Changes to a nanobody directed at a Lactobacillaceae ArsR family regulator

The target was an ArsR family transcription regulator from Lactobacillaceae, possibly a single domain of it: MVSSEEALQEFRETIPIFEVLADERRQQIMIELSQHAQGMTVGELTERMHISQPAVSHQLKTLKERHFVAVEHQGTRNYYRVTFDAPLTQVEHLIHTLKADLELKPYLH

The starting nanobody, numbered sequentially rather than by an antibody scheme, was: EVQLVESGGGLVQAGGSLRLSCVASGIEISKSSMAWYRQPPGNERDWVATIGSDVAYYADSVKGRFTVSRDNAKNTLYLQMNSLEPEDTATYYCWDFKRGIWGQGTLVTVSS

All structures here were predicted, and every verdict on binding was computed from them, not measured.

The first variant changed the nanobody's Ser33, in CDR1, to Gly and was a poorer predicted binder than the starting design. The serine had hydrogen-bonded to the target's Glu10, which glycine has no side chain to do. The variant could not be placed reliably, so the lost bond was only a likely explanation.

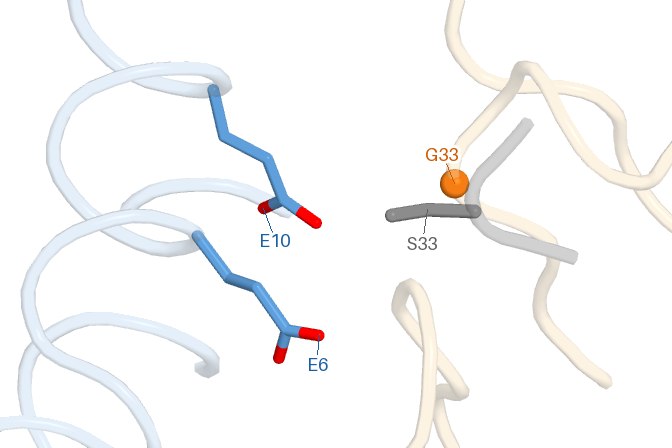
Ser33 to Gly near target Glu6 and Glu10, with the old side chain in gray, the new residue in orange and target residues in blue. Dashes in these pictures mark polar contacts in a single prediction; the text counts only contacts that most of the models share.

With Tyr57 to Trp in CDR2 and Lys98 to Arg in CDR3, the modelled interface improved. Trp57 lay against the target's Val2, Thr97 and Ala100, as tyrosine had, though without its hydrogen bond to Thr97. Arg98 formed a salt bridge with target Glu13, which lysine had only grazed. Either the larger ring or the charge pair could have helped, and this variant became the current lead.

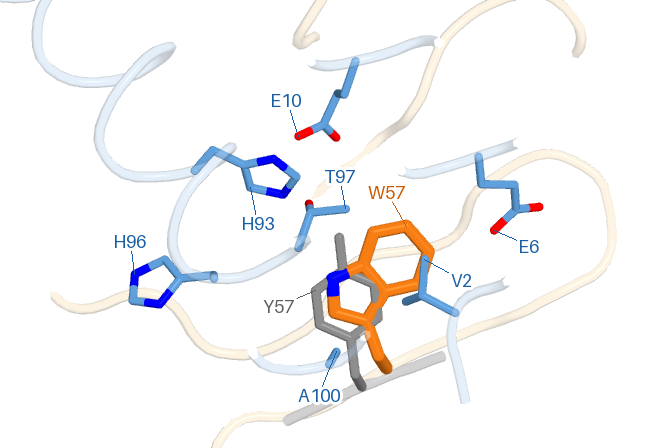
Tyr57 to Trp among target residues including Val2, Thr97 and Ala100.

Two CDR3 changes, Phe97 to Tyr and Gly100 to Asp, made predicted affinity fall sharply. Phe97 had rested against the target's Glu10, Glu13, Gln90 and His93, with a backbone hydrogen bond to Gln90, while Gly100 skimmed Ala86 and Gln90. No dependable complex emerged to show which change was responsible.

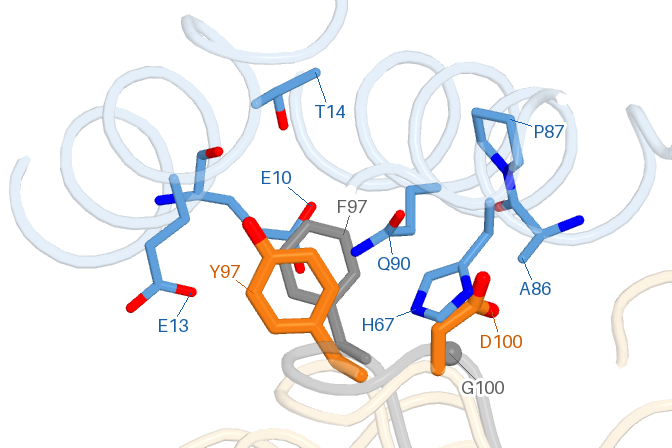
Phe97 to Tyr and Gly100 to Asp, overlaid on the lead's pose, near target Glu10, Glu13, Ala86 and Gln90.

Phe97 to Tyr alone also gave a far poorer predicted binder. One added hydroxyl was thus enough to leave the binding mode uncertain, perhaps because the longer side chain did not fit between the target's helices.

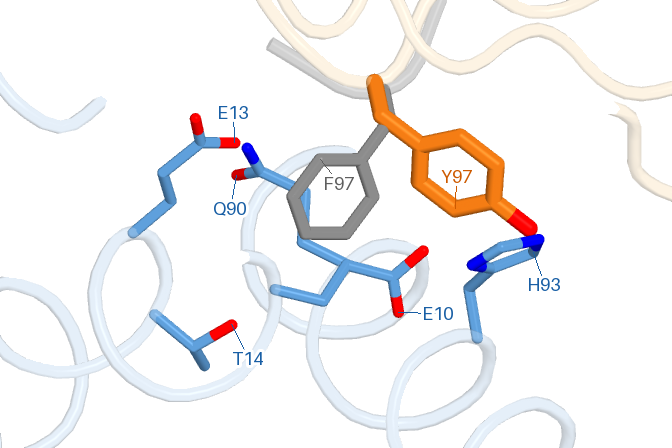
Phe97 to Tyr, overlaid on the lead's pose, beside target Glu10, Glu13, Gln90 and His93.

The CDR2 pair Gly52 to Ala and Trp57 to Ser was computed to be highly unfavorable, and its position on the target was unresolved. Gly52 had made little contact beyond brushing target Glu6, whereas Trp57 had covered Val2, Thr97 and Ala100. Losing that broad ring was a plausible cause, although the changes were not tested separately.

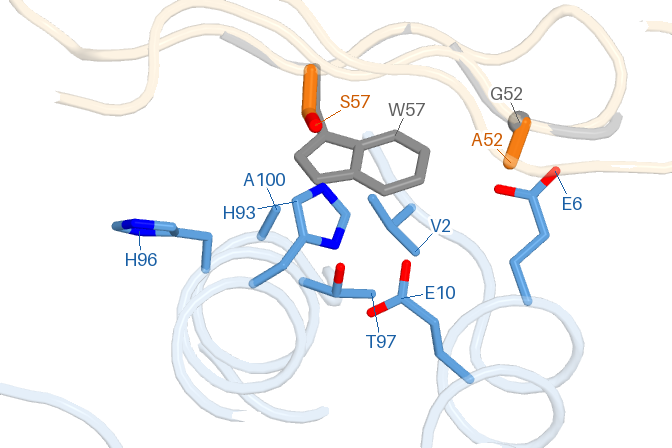
Trp57 to Ser and Gly52 to Ala, overlaid on the lead's pose, near target Val2, Glu6, Thr97 and Ala100.

When Ser33 was changed to Arg, predicted affinity rose greatly. In the current lead, serine had scarcely reached target Glu10. Arginine formed salt bridges with Glu6, Glu10 and Glu13 and lay against Glu10 and His93. These glutamates line one face of a helix, which probably suited a long side chain with a broad, positively charged tip. The nanobody's Trp57 also gained contact with Glu6 and a hydrogen bond to Thr97, while Phe97 lost its packing against Glu13. This variant became the current lead.

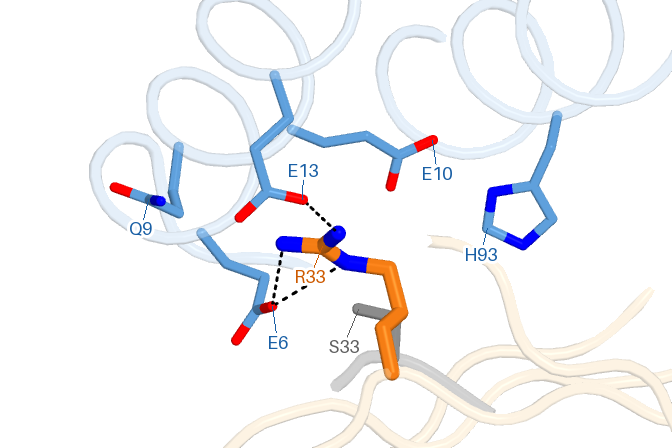
Ser33 to Arg beside target Glu6, Glu10, Glu13 and His93.

The modelled interface deteriorated severely with Arg33 to Lys and Gly52 to Leu, and no trustworthy arrangement was found. Lysine kept the charge but may have bridged the target's glutamates less well than arginine. Alternatively, leucine may have crowded target Glu6.

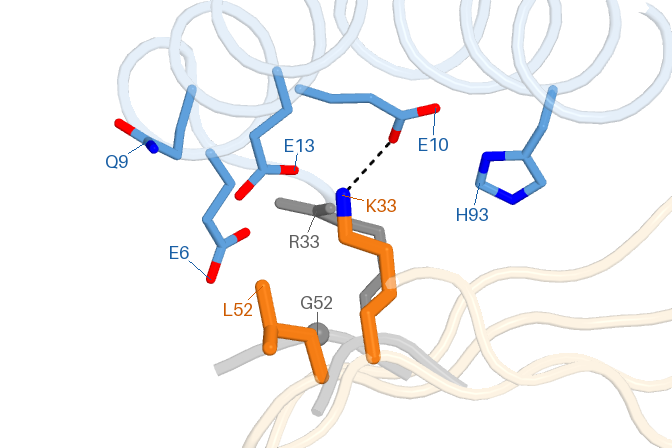
Arg33 to Lys and Gly52 to Leu near target Glu6, Glu10 and Glu13.

A variant combining Arg33 to Tyr, Gly52 to Arg and Trp57 to Lys was a much poorer predicted binder. It removed both the arginine facing the target's glutamates and the ring over Val2, Thr97 and Ala100. The new positive charges in CDR2 evidently did not compensate, and the docking was too uncertain to apportion blame.

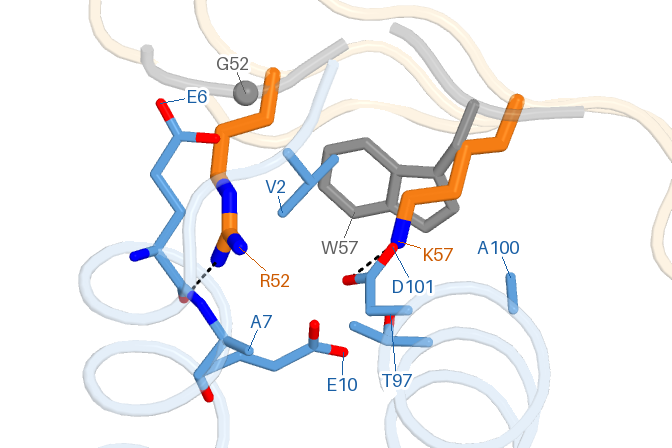
Trp57 to Lys and Gly52 to Arg near target Val2, Glu6, Glu10 and Thr97.

Arg33 to Tyr together with Phe97 to Tyr made predicted affinity fall steeply, leaving no credible model of the complex. Tyrosine could not replace the salt bridges to target Glu6, Glu10 and Glu13, but Tyr97 had already been damaging alone, so little could be inferred about position 33.

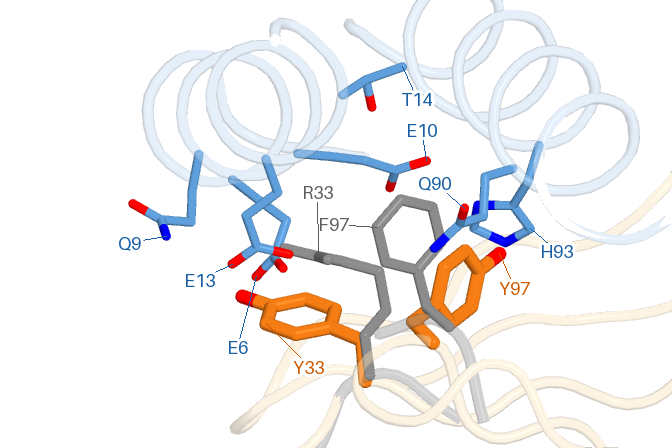
Phe97 to Tyr and Arg33 to Tyr, overlaid on the lead's pose, near target Glu6, Glu10, Glu13 and His93.

Changing Ser53 to Asn in CDR2 left predicted affinity about the same. Both polar residues hydrogen-bonded to target Glu6 through backbone and side chain, so the swap seemed to add nothing. The current lead kept serine.

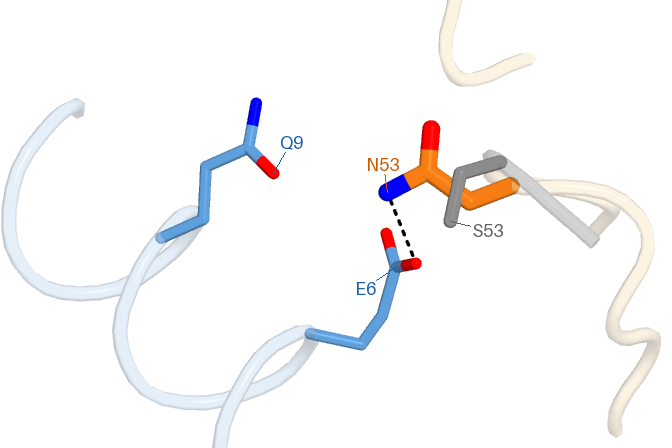
Ser53 to Asn beside target Glu6 and Gln9.

Gly52 to Pro was computed to be strongly unfavorable, with no clear placement on the target. The glycine's faint contact with target Glu6 did not explain so large a loss. Proline restricts the backbone and may have distorted CDR2.

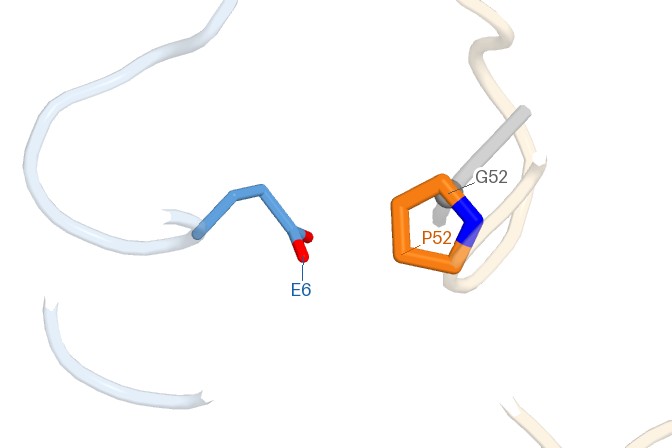
Gly52 to Pro beside target Glu6.

The combination of Gly52 to Ser, Val55 to Glu and Phe97 to Asn gave a better predicted binder. Ser52 added a hydrogen bond to target Glu6. Val55 had hardly met the target, whereas Glu55 lay against Ser3 in the N-terminal loop and hydrogen-bonded to its backbone and side chain, despite sitting near the like-charged Glu6. Asn97 kept the backbone bond to Gln90 and the contact with His93, and traded packing against Glu10 and Gln90 for a hydrogen bond to Glu10.

Elsewhere, the nanobody's Tyr37 met target Thr89, Trp102 bonded to Asp85, and Trp95 exchanged contact with His93 for Ala86, while Ser53 lost its backbone bond to Glu6. Better polar pairing may have driven the gain, but no single change could be credited. All three passed into the current lead.

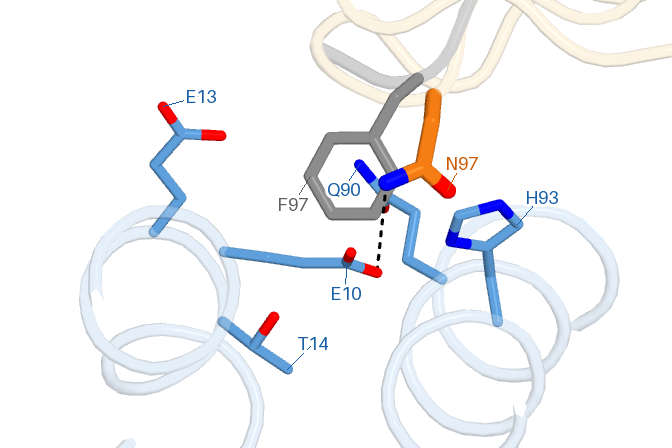
Phe97 to Asn beside target Glu10, Glu13, Gln90 and His93.

After Arg33 to Glu, Arg99 to Leu and Gly100 to Leu, the modelled interface deteriorated drastically and the orientation became uncertain. The two CDR3 positions had been peripheral, near target Gln90. Putting a negative charge among Glu6, Glu10 and Glu13 was the likeliest cause, though the leucines could have contributed.

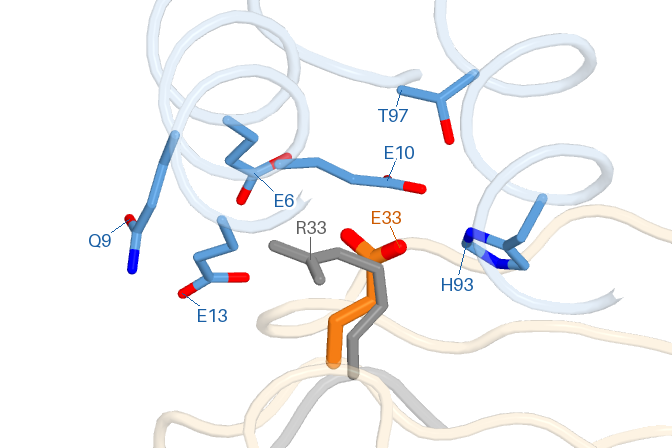
Arg33 to Glu facing target Glu6, Glu10 and Glu13.

Returning Arg98 to Lys left the modelled interface about as good as before. Lysine retained the packing and salt bridge with target Glu13 and the backbone hydrogen bond to Gln90. In this background either positive residue appeared to serve, and the current lead kept arginine.

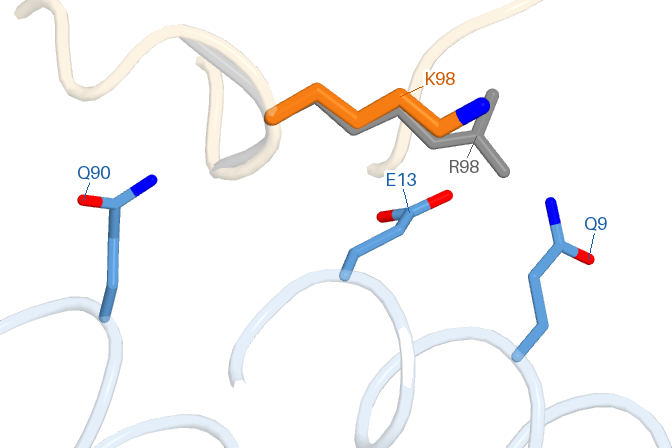
Arg98 to Lys near target Glu13 and Gln90.

Ala56 to Leu, in CDR2, was computed to be roughly neutral. A slight contact with target Met1 became a hydrogen bond between backbones, and the neighboring Glu55 and Trp57 gained contacts with target Glu6 and His93, respectively. These additions brought no clear predicted benefit, and the change was not kept.

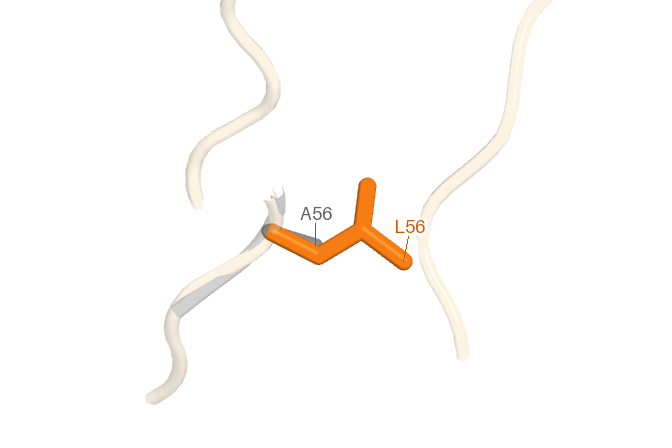
Ala56 to Leu, with no target residue close enough to be drawn.

With Ser52 to Gly, Arg98 to Gln and Arg99 to Tyr, predicted affinity fell. Gly52 lost the hydrogen bond to target Glu6, and neutral Gln98 lost both the Glu13 salt bridge and the backbone bond to Gln90. Tyr99 only brushed His67, Ala86 and Gln90. The nanobody's Asn97 also lost its bond to Glu10, although Ser53 regained its backbone bond to Glu6. Weaker pairing with the acidic helix was a reasonable explanation, and the current lead stood.

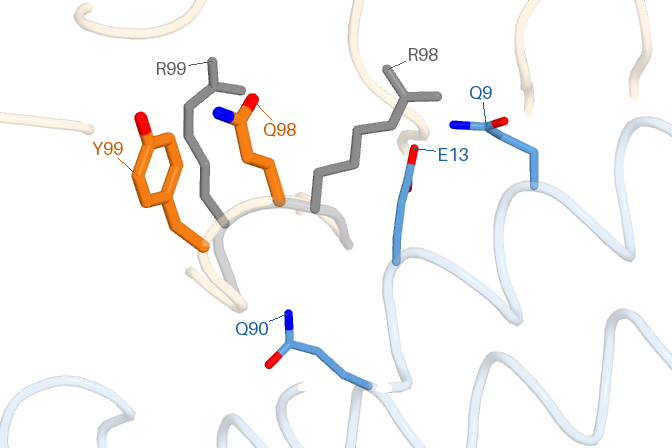
Arg98 to Gln and Arg99 to Tyr near target Glu13 and Gln90.

The best design overall carried Arg33, Ser52, Glu55, Trp57, Asn97 and Arg98. It was a far better predicted binder than the start, with a confidently modelled interface: EVQLVESGGGLVQAGGSLRLSCVASGIEISKSRMAWYRQPPGNERDWVATISSDEAWYADSVKGRFTVSRDNAKNTLYLQMNSLEPEDTATYYCWDNRRGIWGQGTLVTVSS

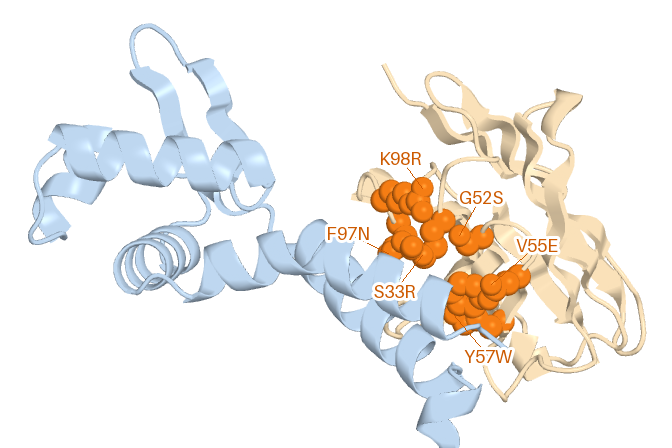
The final complex, with the target in pale blue, the nanobody in pale orange and side chains that differ from the start as orange spheres.

The predictions favored a binder that met the target's Glu6, Glu10 and Glu13 with positive charges and hydrogen-bond donors. Arg at nanobody position 33 gave the only large gain traceable to one change. Arg or Lys suited position 98 and Ser or Asn suited 53, while Ser52, Glu55 and Asn97 were favored as a set.

The target's helical stretch from Asp85 to Ala100 was met largely by aromatic side chains. Trp57 covered Thr97 and Ala100, along with Val2. Framework residues Tyr37, Trp47 and Trp102, with Thr50 and Trp95 in the CDRs, contacted Asp85, Ala86, Thr89, Gln90, His93 and His96, but were never varied.

The predictions argued most directly against Tyr at nanobody position 97, Pro at 52 and Gly at 33. Replacing Arg33, putting Ser or Lys at 57, placing bulky residues at 52 and removing the charge at 98 also looked unfavorable, although each was seen only alongside other changes.